The target is a bacterial CYTH domain-containing protein: MEVRTLKPYKGFEIEKSYETKKDGTIRKESIVYSAYGLEDEIYYDSDTTLAGMKKKIDIYLNGAKSLDEIINR

The starting binder was this antibody Fv: VH: EVQLVQSGAEVKKPGESLKISCKGSGYSSNIKSIGWVRQMPGKGLEWMGIIGVSNGRTRYSPSFQGQVTISADKSITTAYLQWSSLKASDTAMYYCARSLEGVRFGDFALWGQGTLVTVSS VL: DIVMTQTPLSSPVTLGQPASISCRSSQSRYGLGRPPRVSWLQQRPGQPPRLLIYENSKRASGVPDRFSGSGAGTDFTLKISRVEAEDVGVYYCMQQDQMPYTFGGGTKVEIK

The two are predicted to dock like this:
């Protein structure tokens, strides 16, 4: 099992994990991207694609921003 | 040594508000997040939610969303669990918990001693 | 939500004999490239929970080696190789692969 930390995305650490086959190539069905809060290390969610993980983060942040705007009015 | 120290037991009536606390002591800078767990009398454990101590970011179990408020004061490494109007069904033991530094959030390696909340008329 | 189903509900065990506790998740965890985020907790009578096993099979600091965790897919097991009097209590599995985190219903271990 291999684990790689990717460039942070909007305050989240994204971790890519996967298995390799005997020939050293990636077992594609094993790929997972997991998002953690960069400062708080709270696990947020996972997805099988990087784009999917980023989309989940964007949706979460849009919801949190809207709530903040409502509370702070 | 890092400890989570919770506020003392509470006896309340329905409709009253309550705020209980969970404070990290020792090397409290290692505490990144604090989770809350309910245990109703004679029952199992229920995850209520979690807060990032430094940034106040919360995630709630759907069962508790809107029922309680989780907050934190990072200057004293303290998390809070709060009710605006208690019900008799809120009678339970409440634990706080966190993972140790270097172990991913949610392993619940460190637990407070518990705060017994009794709500009765 | 992922439902964690523990069996048995109660496990009376003769002192010095093994105990085995099962936990089944309603869904497989995300991905195949990391250990399952399944933990096992012990709650002795009158005490807060205590972490025994994290990431399926890793023992927490100070936990005796008679405790072991294993599993894959949806089926997870905690084993106590030789039950001692101090092992009496309720054991919970917990998954942290998906929010909301969920506990199993608990398994009471007692000496018969």
């Amino acid at each position: 099992m291999e684990v790689r930390t990717l460039k942070p995305y909007k305050g989240f650490e994204i971790e890519k994990s996967y298995e390799t086959k005997k020939d050293g190539t990636i077992r594609k069905e094993s790929i997972v991207y997991s998002a953690y809060g960069l400062e708080d290390e709270i696990y947020y969610d996972s997805d099988t694609t990087l784009a999917g993980m980023k989309k989940k983060i964007d949706i979460y942040l849009n919801g949190a921003k809207s709530l903040d705007e409502i509370i702070n009015r | 040594e890092v400890q989570l120290v919770q506020s003392g037991a509470e006896v309340k009536k329905p409709g009253e508000s309550l705020k209980i606390s969970c404070k990290g002591s020792g090397y409290s800078s290692n505490i990144k997040s604090i989770g809350w767990v309910r245990q109703m009398p004679g029952k199992g454990l229920e995850w209520m939610g979690i807060i990032g101590v430094s940034n106040g970011r919360t995630r709630y179990s759907p069962s508790f969303q809107g029922q309680v408020t989780i907050s934190a004061d990072k200057s004293i490494t303290t998390a809070y669990l709060q009710w605006s109007s208690l019900k008799a069904s809120d009678t339970a033991m409440y634990y706080c918990a966190r993972s140790l530094e270097g172990v991913r959030f949610g392993d619940f390696a460190l637990w407070g001693q518990g705060t017994l909340v009794t709500v009765s008329s | 939500d992922i439902v964690m189903t523990q069996t048995p509900l109660s496990s009376p065990v003769t002192l010095g004999q093994p105990a085995s506790i099962s936990c089944r998740s309603s869904q497989s965890r995300y991905g195949l490239g990391r250990p399952p985020r399944v933990s096992w907790l012990q709650q002795r009578p009158g005490q807060p929970p205590r972490l025994l096993i994290y990431e399926n099979s890793k023992r927490a600091s100070g936990v005796p080696d008679r405790f072991s965790g294993s599993g894959a897919g949806t089926d997870f097991t905690l084993k106590i190789s030789r039950v001692e009097a101090e092992d009496v209590g309720v054991y919970y599995c917990m998954q942290q692969d998906q929010m909301p985190y969920t506990f199993g219903g608990g398994t009471k271990v007692e000496i018969k």

All structures and binding outcomes described here were predicted by computation, not measured.

The first variant carried H:S33N in CDR-H1 (H: and L: mark the sequentially numbered heavy and light chains; target residues have no prefix). The serine had rested against I42. Predicted binding improved, and the variant became the baseline. Asparagine kept that contact and added a hydrogen bond to the D40 backbone, probably through its longer reach. Elsewhere, the L:G33 backbone bonded to S17, while L:R34 lost its links to E15 and Y36.

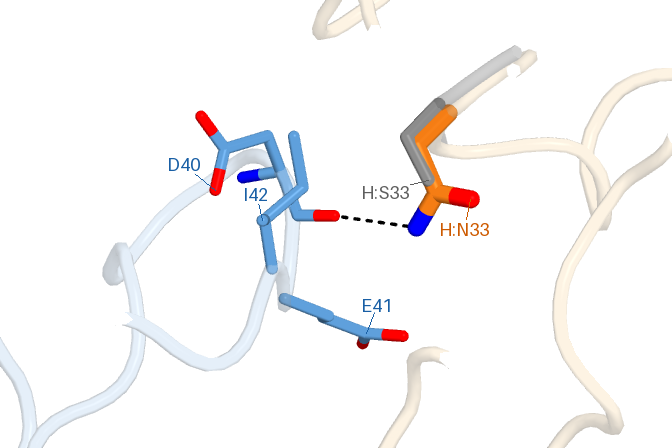
H:S33N beside D40, E41 and I42, with the old side chain gray, the new one orange and target residues blue. In every panel, a dashed line is a polar contact in that particular model; the discussion ignores those that don't recur across predictions.

H:S54G+L:P36H altered a CDR-H2 serine that grazed E39 and a CDR-L1 proline with no stable contact. Predicted affinity increased, and both changes were kept. Glycine still grazed E39 and histidine brushed M1, but the pose shifted: L:R37 gained a salt bridge to E15 as contacts with S30 and S17 disappeared. Adding glycine and removing proline may have let the loops resettle, though neither can be credited alone.

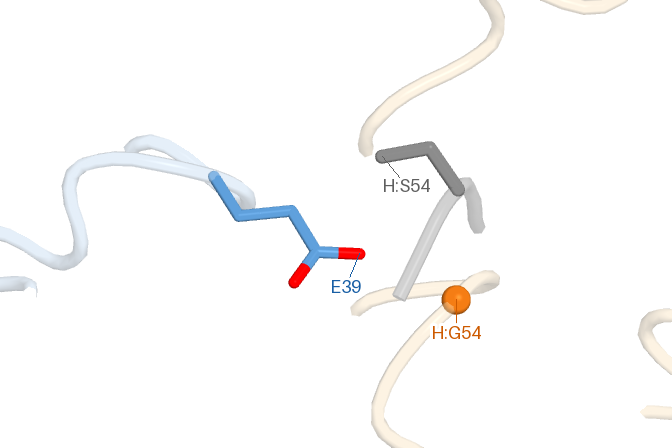
H:S54G near E39.

L:Y30F removed the hydroxyl from a tyrosine in marginal contact with E29. Predicted binding was essentially unchanged, so the baseline stood. Phenylalanine found no lasting partner, and the hydroxyl apparently contributed little in this pose.

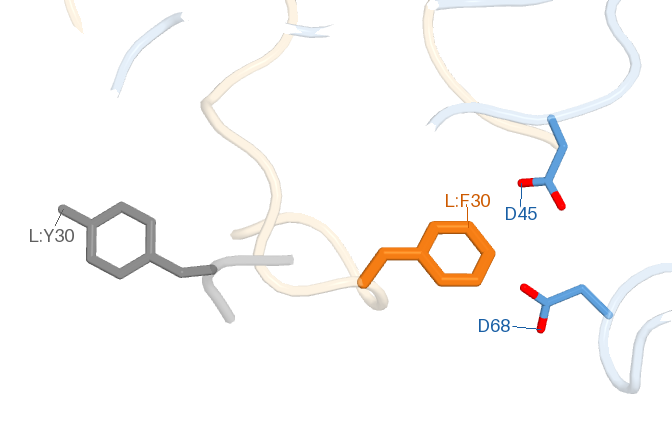
L:Y30F with D45 and D68, the old binder overlaid on the new pose.

H:I50M+L:G33L replaced an isoleucine lying against I42 and a glycine with no regular partner. The pair was computed to be highly unfavorable and was dropped. No reliable binding geometry emerged, so contacts cannot show whether the longer methionine, the bulkier leucine or both were responsible.

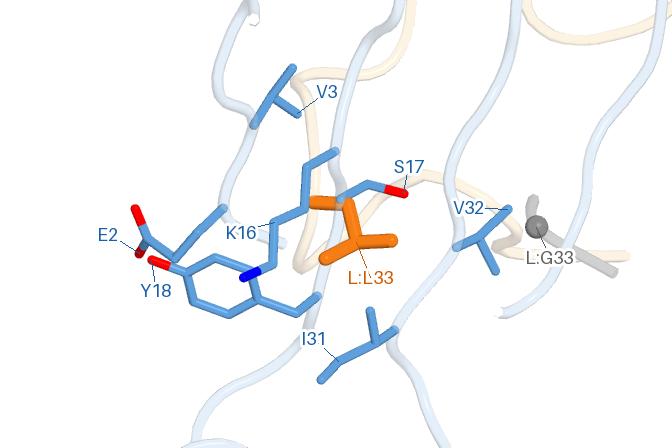
L:G33L overlaid on the earlier pose, near S17, Y18, I31 and V32.

H:I50V shortened the same isoleucine beside I42 by one carbon. This left predicted affinity about the same and was not adopted. Valine still reached I42, suggesting that a smaller β-branched hydrophobic residue sufficed.

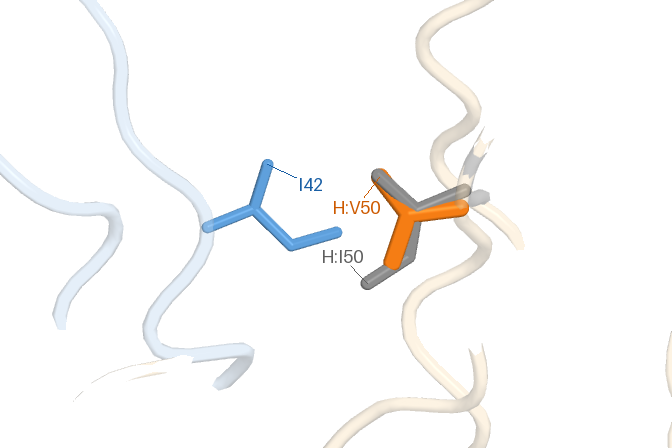
H:I50V next to I42.

L:G33S gave the unengaged CDR-L1 glycine a small polar side chain. The modelled interface neither improved nor deteriorated, and glycine stayed. Serine also made no persistent contact, which probably explains the tolerance.

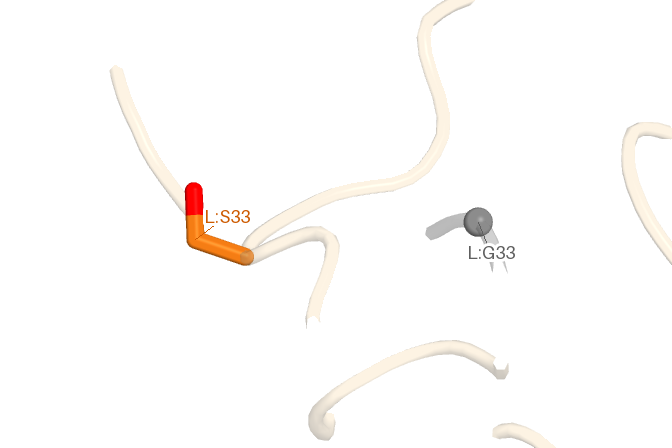
L:G33S, the old binder overlaid on the new pose, with no target residue close enough to draw.

H:N33L exchanged the asparagine that bonded to the D40 backbone and touched I42. Predicted binding was sharply reduced, and the baseline was retained. The variant could not be placed on the target with confidence. Leucine is similar in size, but its side chain cannot form hydrogen bonds, so this site probably needed a polar group.

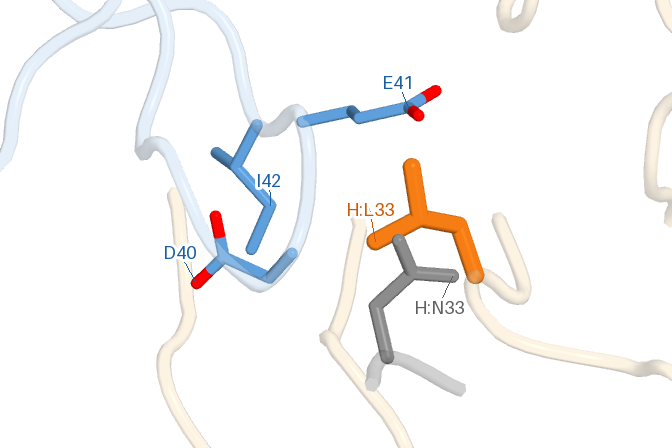
H:N33L with D40, E41 and I42.

Next came H:N55D+L:G33N+L:Y101F. H:N55 had hydrogen-bonded to D40, L:G33 had no steady partner, and L:Y101 had leaned on Y43 while bonding to its backbone. The variant was expected to be a weaker binder and was set aside. Aspartate brought negative charge close to E39 and D40, phenylalanine lost hold of Y43, and the new asparagine only skimmed E19. Repulsion and the missing hydroxyl are both plausible causes, but could not be separated.

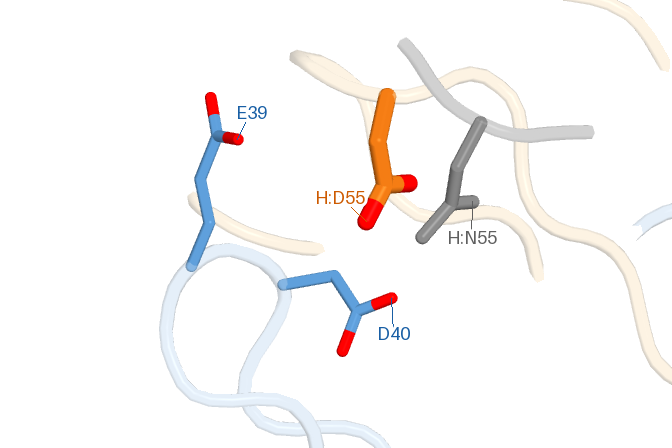
H:N55D near E39 and D40.

H:G52Y placed an aromatic ring on a CDR-H2 glycine that lightly touched D40 and I42. Predicted affinity decreased steeply, so glycine remained. No dependable pose was found, perhaps because the loop approached the target too closely to accommodate a ring.

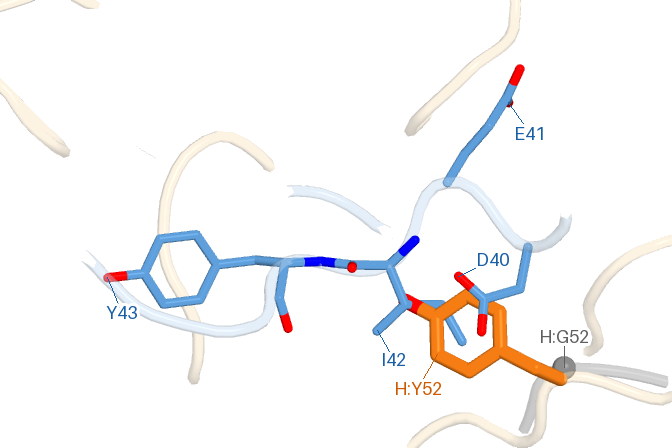
H:G52Y overlaid on the earlier pose, with D40, E41, I42 and Y43.

L:L32N made a polar residue of a leucine that no longer had a stable contact. The modelled interface improved, giving a new baseline. Asparagine did not engage the target either, but H:N55 now packed against I71, and H:R57 against L67 and I71, both helical residues. The benefit seems indirect, as nothing at the changed position explains it.

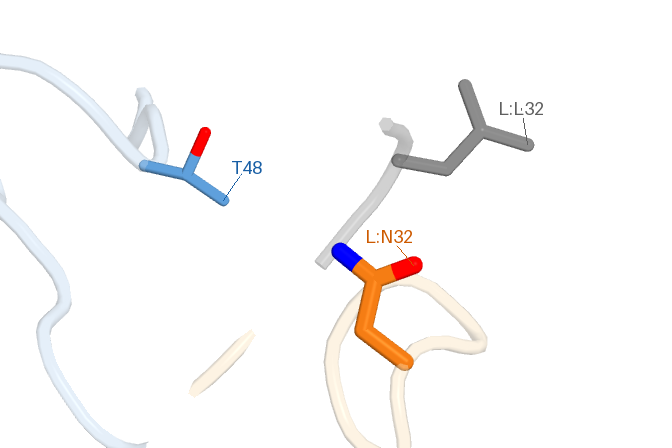
L:L32N with T48, the old binder overlaid on the new pose.

L:R34P removed an arginine that bonded to the backbones of E29 and I31 and lay against E29, S30, V32 and T48. The change was computed to be unfavorable and was not kept. Proline retained only V32, and in the shifted pose L:R29 left V32 and S34, while L:Y30 traded S46 for E19 and R27. Losing arginine's reach and hydrogen-bond donors probably unsettled the loop.

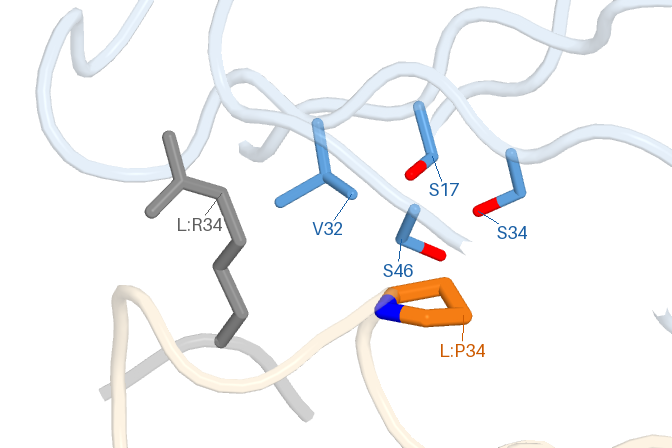
L:R34P with S17, V32, S34 and S46, the old binder overlaid on the new pose.

L:R37K preserved the charge of an arginine that touched M1, formed a salt bridge with E15 and bonded to Y36. Predicted binding was greatly reduced, and arginine stayed. Lysine held only M1, and heavy-chain contacts with I42, L67 and I71 were also lost. The broad guanidinium group could apparently serve two polar partners where lysine's single amine could not.

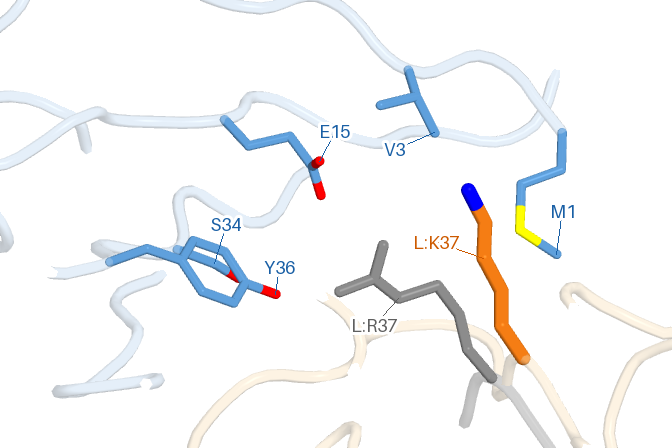
L:R37K among M1, E15 and Y36.

H:F105P replaced a CDR-H3 phenylalanine that had originally packed against E41, I42 and Y43 but had since disengaged. With predicted binding about unchanged, the baseline held. Proline made no stable contact, and L:R34 lost its packing against E29. The ring seemed dispensable by this stage.

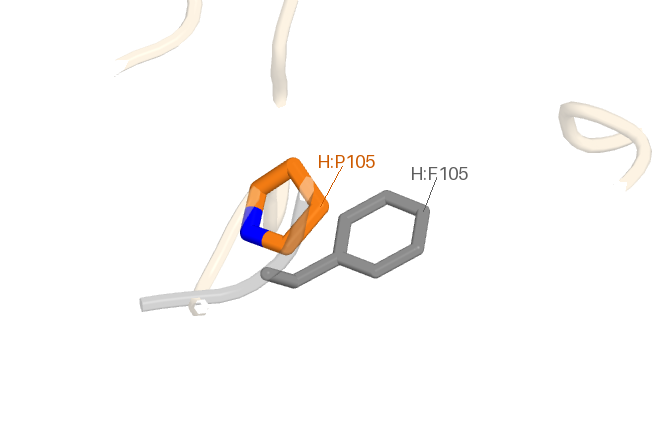
H:F105P, with no target residue close enough to draw.

In CDR-L3, L:Q96L+L:Q98E changed two glutamines, the first without a steady partner and the second just reaching Y43. The modelled interface deteriorated, and neither change was carried forward. Local contacts stayed similar, but the pose moved: H:R104 gained a salt bridge to E13, while CDR-L1 lost contacts with V32, S34 and S46. Added negative charge may have suited this acidic target poorly, though the contacts do not establish a cause.

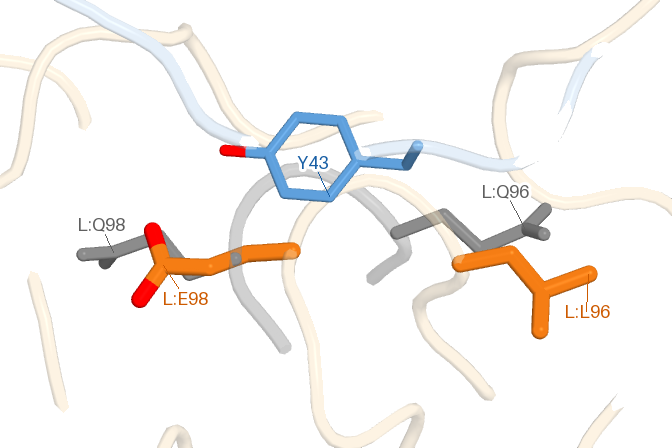
L:Q96L+L:Q98E with Y43.

H:F105P+L:G33A+L:D97N altered two residues lacking stable contacts and an aspartate whose backbone bonded to Y43. The combination was computed to be favorable and became the baseline. Proline remained unengaged, alanine brushed V32, Y43 and S46, and asparagine only grazed Y43. In a shifted pose, L:R34 bonded to Y36 and packed against Y36 and Y43, while L:R29 and L:Y30 gave up contacts with V32, S34 and S46. Since H:F105P alone had been neutral, the gain probably involved the added methyl group, the removed charge or both.

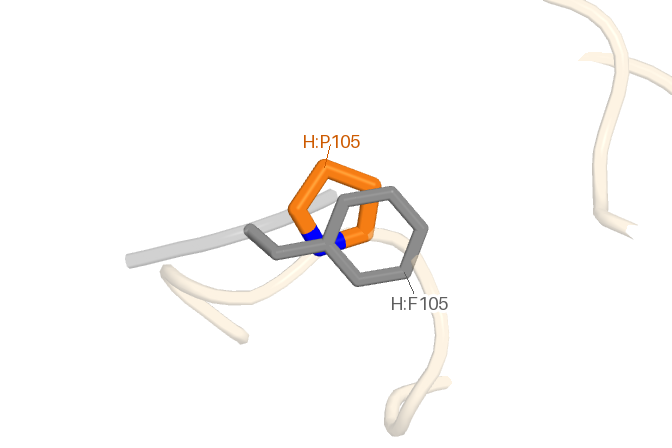
H:F105P within the triple change, with no target residue near enough to show.

H:V103Y+L:R34Q replaced a valine at the edge of E15 and the arginine now lying against Y36 and Y43. Predicted affinity decreased, and the pair was rejected. Tyrosine found no steady partner, and glutamine made a backbone hydrogen bond to E19. As the pose moved, H:K32 gained a salt bridge to E41, but packing against L67 and I71 was lost. The arginine's removal is a likely cause, consistent with L:R34P, although H:V103Y may have contributed.

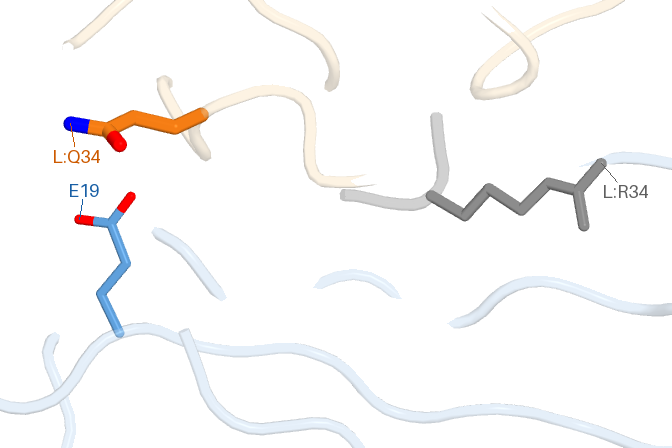
L:R34Q with E19, the old binder overlaid on the new pose.

The best design overall combined H:S33N+H:S54G+H:F105P with L:L32N+L:G33A+L:P36H+L:D97N. It was expected to be a much stronger binder than the starting antibody, with moderate confidence in its modelled interface.

Its sequence was: VH: EVQLVQSGAEVKKPGESLKISCKGSGYSSNIKNIGWVRQMPGKGLEWMGIIGVGNGRTRYSPSFQGQVTISADKSITTAYLQWSSLKASDTAMYYCARSLEGVRPGDFALWGQGTLVTVSS VL: DIVMTQTPLSSPVTLGQPASISCRSSQSRYGNARPHRVSWLQQRPGQPPRLLIYENSKRASGVPDRFSGSGAGTDFTLKISRVEAEDVGVYYCMQQNQMPYTFGGGTKVEIK

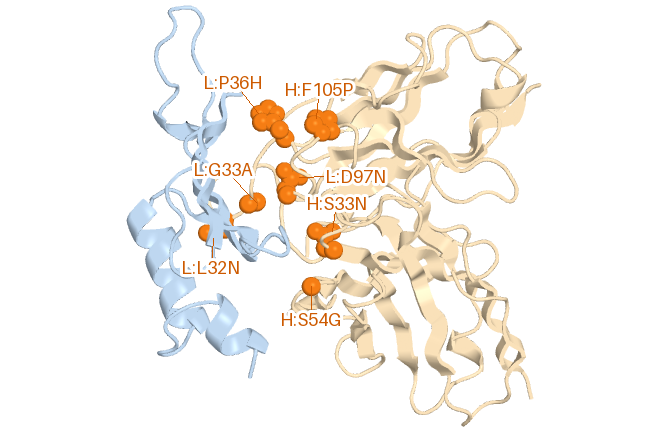
The final complex, with the target pale blue, the binder pale orange and side chains that differ from the start as orange spheres.

Taken together, the predictions favored a binder that gripped the target from D40 to Y44 with hydrogen bonds and compact packing. H:N33, H:N55 and H:R57 offered donors or positive charge to D40, while H:R59 and H:E101 bonded to the backbone around Y43 and Y44. Isoleucine or valine at H:50 suited I42, and CDR-H2 extended its packing to L67 and I71.

In the light chain, the predictions favored arginine at L:34, which finished against Y36 and Y43, with L:Y30, L:P35 and L:H36 covering M1, E19, S30 and V32. Arginine was also strongly preferred to lysine at L:37, although it was not among the final design's main contacts. Small residues were tolerated at L:33, and H:105 needed no ring. The predictions argued against bulk at H:52, a hydrophobic replacement for H:N33 and, less certainly because other changes accompanied them, acidic residues at H:55 or L:98.